How does a protein take hold of a helical surface where greasy side chains lie among long, charged ones? It must cover the hydrocarbon without burying a charge or a polar group that has no partner. That is the problem this site poses on the ribonuclease VapC from Microbacteriaceae, and the binder is a nanobody. The structures and binding effects described here all come from computation, and none has been observed in an experiment.

The target sequence is: MIIVDTNVWSESLRPQPDQAVLAWLREQHREAHLAVTTVHELQFGVLNMPEGARKESLERAVSRMLVQLAPRVISYDYAAAIAHAELRHHARETGRAISSEDGQILAIAALNGASIATRNVRDFDGFGVPIVNPWEAS

The starting nanobody is: QVQLQESGGGLVQPGGSLRLSCIASGRLSSDAAIGWFRQVPGKERTFVSGINLGTDFIYYVNSVKGRFTISRDRAKNTVYLQMNSLKPEDTAVYYCAALEGYLEPDYWGQGTQVTVSS

Here is the predicted structure of the unmutated complex.
Amino acid sequence: MIIVDTNVWSESLRPQPDQAVLAWLREQHREAHLAVTTVHELQFGVLNMPEGARKESLERAVSRMLVQLAPRVISYDYAAAIAHAELRHHARETGRAISSEDGQILAIAALNGASIATRNVRDFDGFGVPIVNPWEAS
Amino acid sequence: QVQLQESGGGLVQPGGSLRLSCIASGRLSSDAAIGWFRQVPGKERTFVSGINLGTDFIYYVNSVKGRFTISRDRAKNTVYLQMNSLKPEDTAVYYCAALEGYLEPDYWGQGTQVTVSS
């Protein structure tokens, strides 16, 4: 199981996406999952766009993606909240900053024995979860 | 091999209703999605609405939300698109598609014409 971060999914939505990232997503299609946090970030990102054709196009693409990926969305539940609090406390004790969104993704990944795919390796590194960068994967 | 067959298109006045059907034959994965797309001549097919067959999760693009409704009949392997309050802007060829892969639809129906004019 691989929890794929928002920036990886967003790459697939760009007008000219990085082909290595797309190939990586195709190769990992059975293992690729997303935290419910990513659903929130994708939807909010569309809503924040200026009105126009670009927003409408992205809304269609995100809507299609969320229908396709619905079985692969992992909720932030009771156990995830407890694990997240522990991760957040650990980050604080080690002088490390972690956003609420990244902490949710980390907690979900940790509870599911998953790795994380992201461009921002440094944001997740050091919390005991395996990290892969699709832009640099072979 | 999966085959998809649309039906139910036609000519209707503004404010009218149509119900499209998409009958699937063959074997789809248990978590596949069925999407409705539409195409105006000279433009690419655009997503309208879809349902995930594994979760029954449904999504509508904003331009049809509140006017279009997806439902399914599991026994008939059929997905329906109820289109109410139709507008001239809804005029297009409507396709259903099977979404088993991640990035692109795997299978397409032949399309059914919907025309909304006074």

Residues are numbered sequentially along each chain, with no antibody numbering scheme. At the outset, the binder's CDR2 and nearby framework lie along the target's stretch from Glu59 to Pro71, while CDR3 reaches toward the target's Trp9, Leu25 and Leu69. Each mutant is built on the best design so far, called the template, and is compared with it.

Does G54K compromise recognition of the target? No, predicted recognition improves. The binder's Gly54, in CDR2, makes no lasting contact, whereas lysine rests against the target's Pro71. The hydrocarbon stem of lysine can cover a proline ring while its charged tip stays in water, which probably explains the gain. This mutant becomes the template.

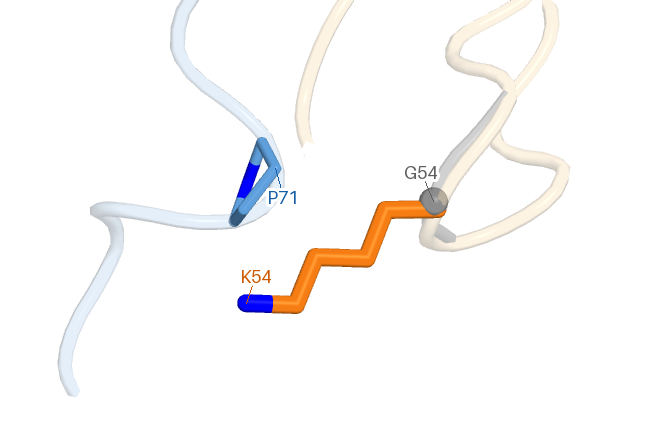
G54K beside the target's Pro71, with the old side chain in gray, the new one in orange and target residues in blue. Here and below, any dashes link polar atoms that lie close in one sampled model; the description keeps to bonds found in a majority of the models.

With N52Y, G101Y and L103Y together, is binding tightened or loosened? Greatly loosened, by the look of the prediction. In the template, the binder's Asn52 in CDR2 hydrogen bonds to the backbone of the target's Val67. In CDR3, the backbone of Gly101 bonds to the target's Gln68, and Leu103 leans on the target's Arg26. With tyrosines at these positions, no reliable bound arrangement emerges. Crowding is plausible, but this mutant cannot tell us which ring is responsible.

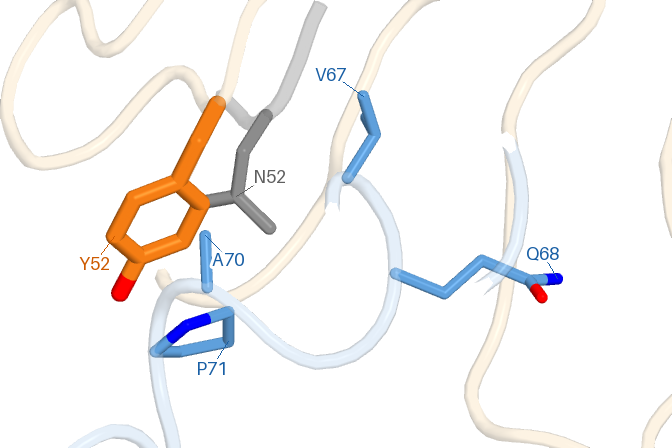
N52Y with the target's Val67, Gln68, Ala70 and Pro71.

Briefly, what does L99F do to binding? It has no clear predicted effect. Leu99 in CDR3 touches the target's Gln68, and phenylalanine reaches the target's Arg64 as well. Nearby, the binder's Leu103 meets the target's Leu22, and its Glu104 forms a salt bridge with the target's Arg26. Added contacts need not add up to a better design, and the template keeps leucine.

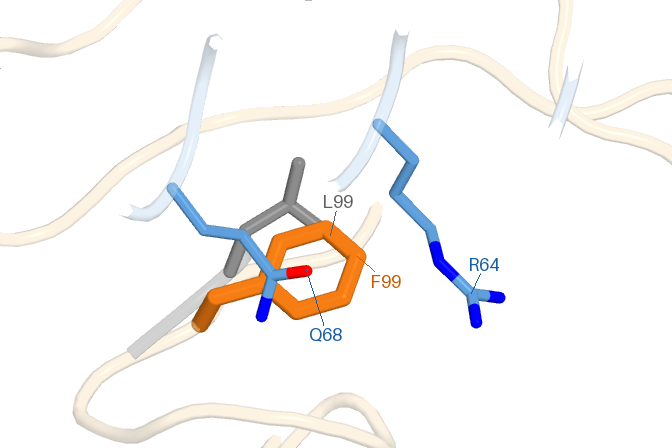
L99F with the target's Arg64 and Gln68.

Is D31Q an upgrade? No, it is a predicted downgrade. Asp31 in CDR1 lies against the target's Pro71 and forms a salt bridge with the target's Arg72. Glutamine preserves the proline contact but, being neutral, gives up the salt bridge. The negative charge appears to be what matters, so aspartate stays.

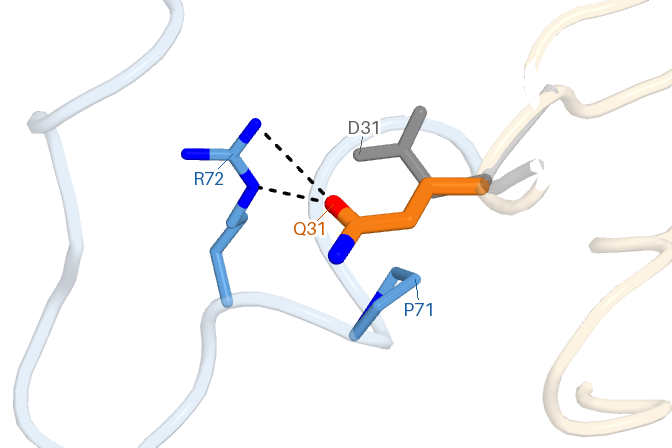
D31Q with the target's Pro71 and Arg72.

Would T55V tighten or loosen the grip on the target? Neither, the modelling suggests. Thr55 in CDR2 sits against the target's Ala70 and Pro71, and valine, nearly the same shape with a methyl in place of the hydroxyl, does likewise. The binder's Leu103 also picks up the target's Leu22, to no evident benefit. The hydroxyl seems dispensable, but the template is unchanged.

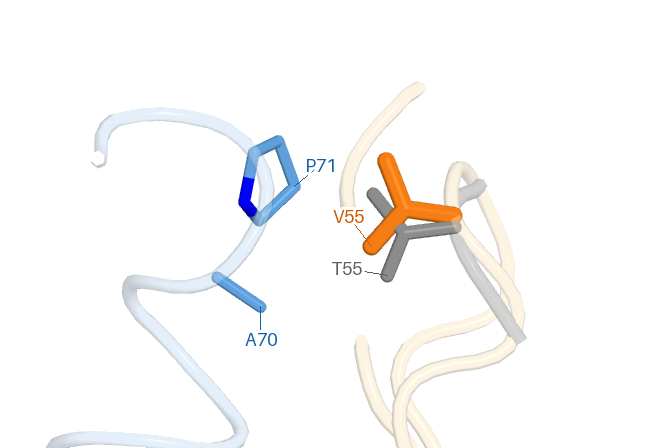
T55V with the target's Ala70 and Pro71.

Does F57W compromise recognition? No, computed recognition is about the same. Phe57 in CDR2 covers the target's Leu66, Val67 and Ala70, while the larger tryptophan covers the target's Ala70 and Val73. The binder's Phe47 and Asn52 take up contact with Val67, and its Tyr59 with Leu66, although Tyr59 loses its hydrogen bond to the target's Gln43. This looks like an even trade, and phenylalanine is retained.

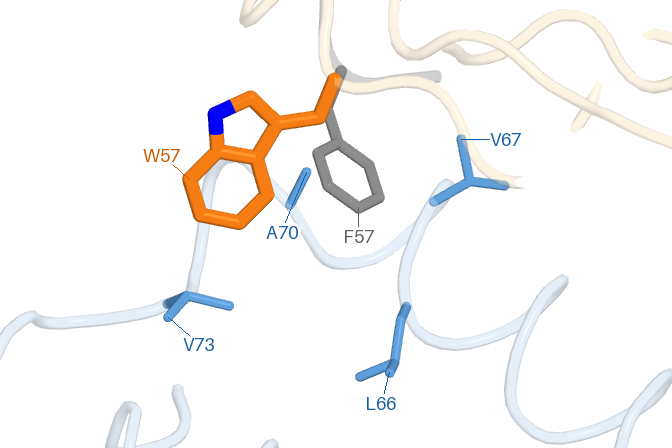
F57W with the target's Leu66, Val67, Ala70 and Val73.

With I51F, is binding tightened or loosened? Loosened, according to the model. Position 51 in CDR2 only grazes the target's Val67 with either side chain, and the binder's Phe47 actually gains contact with that valine. The contacts do not explain the loss. Perhaps the ring disturbs the nanobody's own packing; in any case, the replacement is dropped.

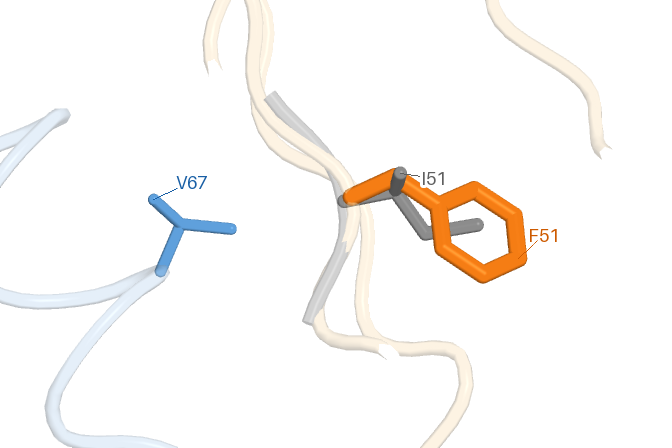
I51F with the target's Val67.

What about N52Y on its own? It severely impairs predicted binding. The binder's Asn52 fits against the target's Ala70 and Pro71 while bonding to the backbone of the target's Val67, and tyrosine leaves the complex without a dependable pose. A long ring presumably cannot fit where a short amide reaches the main chain. This replacement could alone account for the earlier triple-tyrosine result, though that does not clear the other two. Asparagine stays.

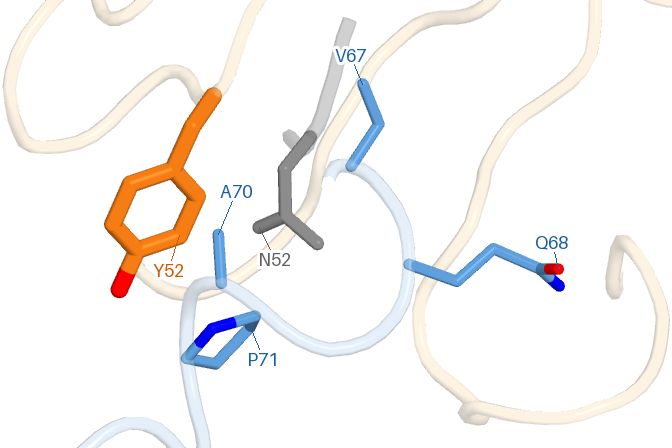
N52Y with the target's Val67, Gln68, Ala70 and Pro71.

Is Y102I an upgrade? Yes, a predicted upgrade. In the current template, Tyr102 of CDR3 touches the target's Trp9 and Leu69. Isoleucine holds both and adds the target's Leu25, His29 and Arg72, while contact with the target's Val67 passes from the binder's Tyr59 to its Asn52. A branched hydrocarbon seems to nestle well in this largely nonpolar pocket. This mutant is the new template.

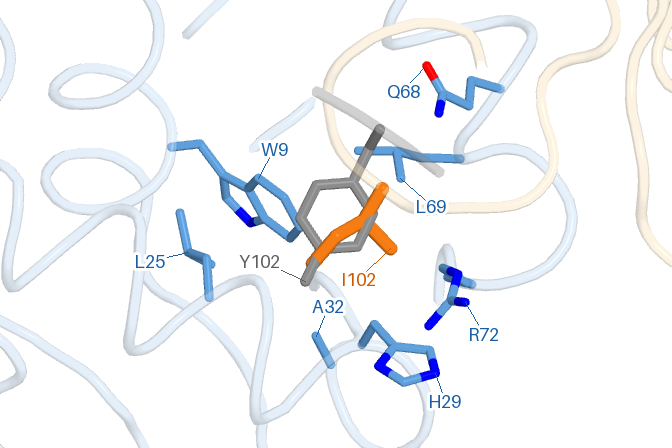
Y102I with the target's Trp9, Leu25, His29, Leu69 and Arg72.

Would G50W, T55M and I102E together tighten or loosen the grip? They are expected to loosen it drastically. In the template's CDR2, Gly50 just brushes the target's Val67, and Thr55 meets the target's Ala70 and Pro71, while Ile102 occupies the pocket by the target's Trp9. The mutant yields no trustworthy complex. Tryptophan may find no room, and glutamate may pay heavily for burying its charge, but the replacements cannot be judged separately. None is kept.

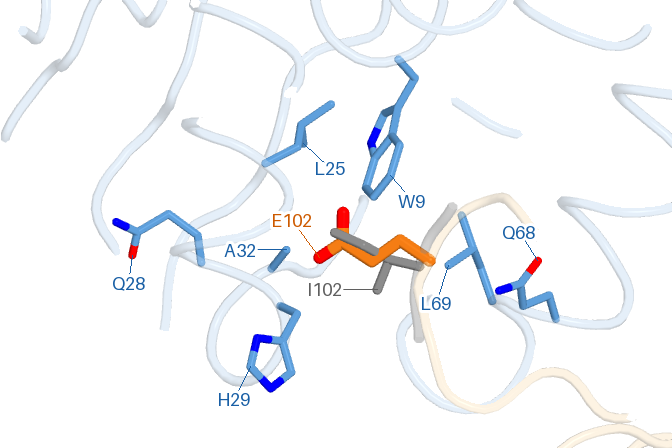
I102E, with the mutant laid onto the template's pose, near the target's Trp9, Leu25, His29 and Leu69.

Does L103I compromise recognition? Yes, predicted recognition is compromised. Leu103 in CDR3 lies on the target's Leu25 and Arg26, with backbone hydrogen bonds to the target's Arg64 and Gln68. Isoleucine retains only Arg26, and the neighboring Ile102 also lets go of Leu25. Branching next to the backbone may reshape the loop, and new contacts by the binder's Tyr59 and Leu99 evidently do not compensate. Leucine remains.

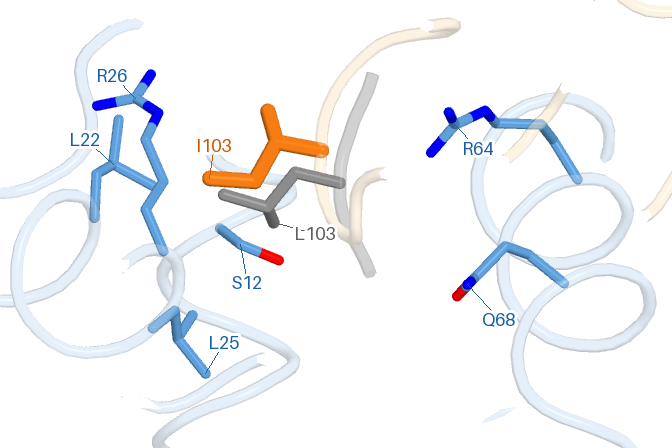
L103I with the target's Leu25, Arg26, Arg64 and Gln68.

With L28I, I102Y and E104Q, is binding tightened or loosened? Tightened, by the look of the model. Position 28 in CDR1 has no persistent contact before or after. The restored Tyr102 meets the target's Trp9, Ser12, Met65 and Leu69, and hydrogen bonds to Ser12. At position 104 in CDR3, a salt bridge to the target's Arg26 gives way to a hydrogen bond with that residue's backbone and contact with the target's His29.

Elsewhere, the binder's Asp106 gains a salt bridge to the target's Arg64, which the binder's Leu99 now touches too, while Leu103 loses its backbone hydrogen bonds. Since isoleucine was preferred at 102 earlier, the best occupant may depend on its neighbors. No replacement can take sole credit, and all three enter the template.

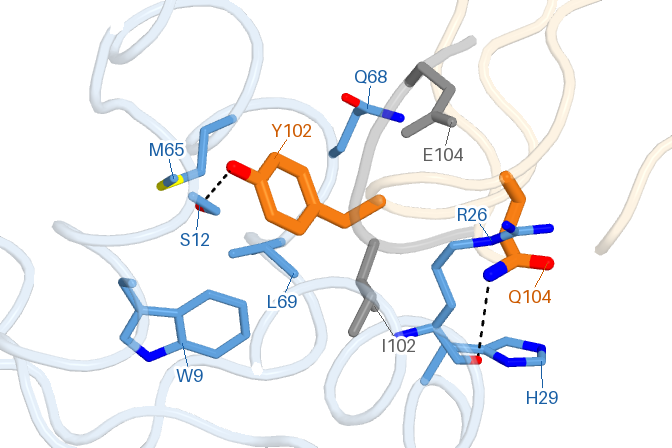
I102Y and E104Q with the target's Trp9, Ser12, Arg26, His29, Met65 and Leu69.

And L99F, on this template? It sharply impairs computed binding. Leucine here already reaches the target's Arg64 and Gln68, so the ring finds no new partner. The binder's Tyr102 gains a backbone bond to Gln68, but its Asp31, Thr55 and Leu103 lose contact with the target's Pro71, Ala70 and Leu25, respectively. Bulk that was tolerated earlier may now nudge the whole binder out of place. The template keeps leucine.

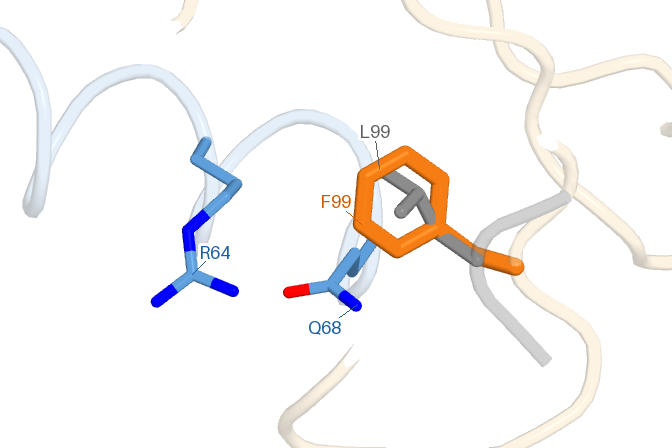
L99F with the target's Arg64 and Gln68.

Is the combination of G50S, T55A and G101F an upgrade? No, it is a steep predicted downgrade, with no convincing bound structure. Serine adds a polar group to the binder near the target's Val67, and alanine offers less surface to the target's Ala70 and Pro71. Phenylalanine replaces a glycine whose backbone bonds to the target's Gln68. Any of these could be responsible, and all are discarded.

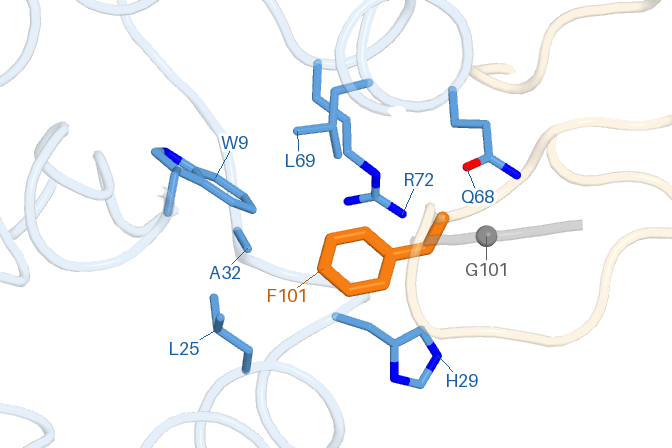
G101F with the target's Trp9, Leu25, His29, Gln68 and Leu69.

Would Y102N, L103F and D106Y tighten or loosen the grip? Loosen it greatly, the calculation says. In CDR3, Asn102 only skims the pocket that tyrosine filled, while Phe103 keeps leucine's contacts with the target's Leu25 and Arg26. Tyr106 lies against the target's Arg64 and hydrogen bonds to it, but the salt bridge is gone, as is the contact between that arginine and the binder's Leu99. The emptied pocket and the lost charge pair are both suspects. The template stands.

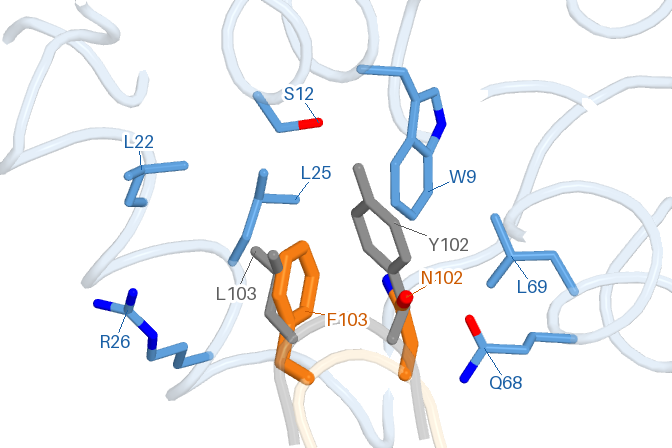
Y102N and L103F with the target's Trp9, Ser12, Leu25, Arg26 and Leu69.

Does Y102H compromise recognition? Yes, predicted recognition is badly compromised. The binder's histidine turns to the target's His29 and hydrogen bonds to it, abandoning the target's Trp9, Ser12, Met65 and Leu69. New backbone bonds form to the target's Gln68 and Arg64, but the binder's Asp106 loses its salt bridge, and its Leu99 and Gln104 lose contacts too. This smaller, more polar ring apparently cannot supply the nonpolar cover that tyrosine or isoleucine gives. Tyrosine stays.

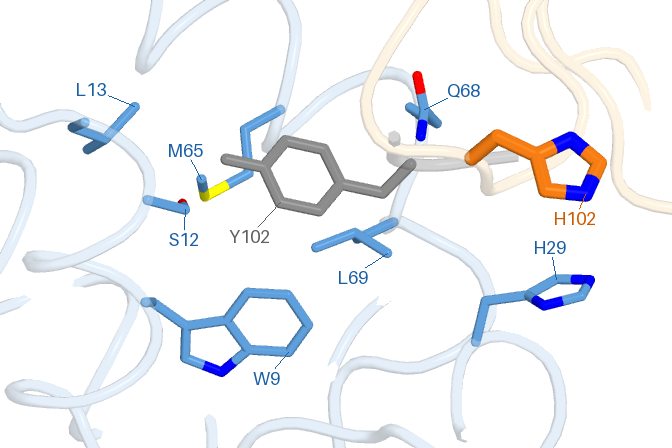
Y102H with the target's Trp9, Ser12, His29, Met65 and Leu69.

The best design overall therefore carries L28I, G54K and E104Q, with tyrosine back at 102. It is predicted to bind far better than the starting nanobody, and its modelled interface is a confident one.

Its sequence is: QVQLQESGGGLVQPGGSLRLSCIASGRISSDAAIGWFRQVPGKERTFVSGINLKTDFIYYVNSVKGRFTISRDRAKNTVYLQMNSLKPEDTAVYYCAALEGYLQPDYWGQGTQVTVSS

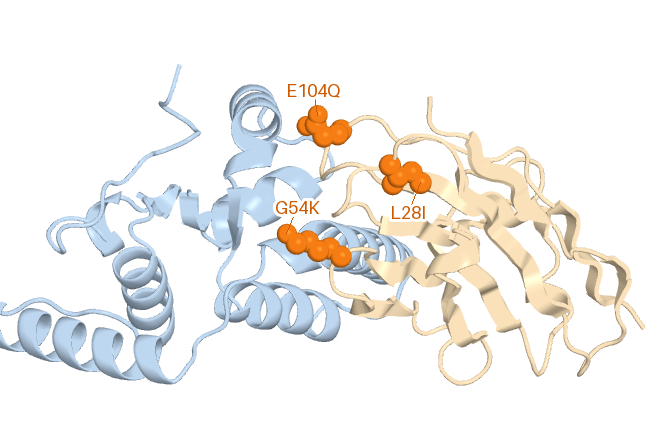
The whole final complex, with the target in pale blue, the binder in pale orange and the side chains that differ from the start as orange spheres.

So what does this target want? The predictions favor a substantial hydrophobic side chain at binder position 102, against the target's Trp9 and Leu69: isoleucine serves, as does tyrosine, which can also bond to the target's Ser12. Around it in CDR3, they favor leucines at 99 and 103 and Gly101 against the target's Gln68, with Gln104 supported as part of a combination. They favor acidic partners for the target's Arg72 and probably Arg64, supplied by the binder's Asp31 and Asp106.

Along the target's stretch from Leu66 to Pro71, the preferred CDR2 has a compact Asn52 bonding to the backbone, lysine at 54, threonine or valine at 55 and an aromatic ring at 57. The binder's Phe37, Phe47 and Tyr59 complete the surface, though they are never varied. The predictions argue against losing the charge at 31, against isoleucine at 103, against small polar residues at 102, and against rings at 51, 52 and, once CDR3 is closely packed, 99.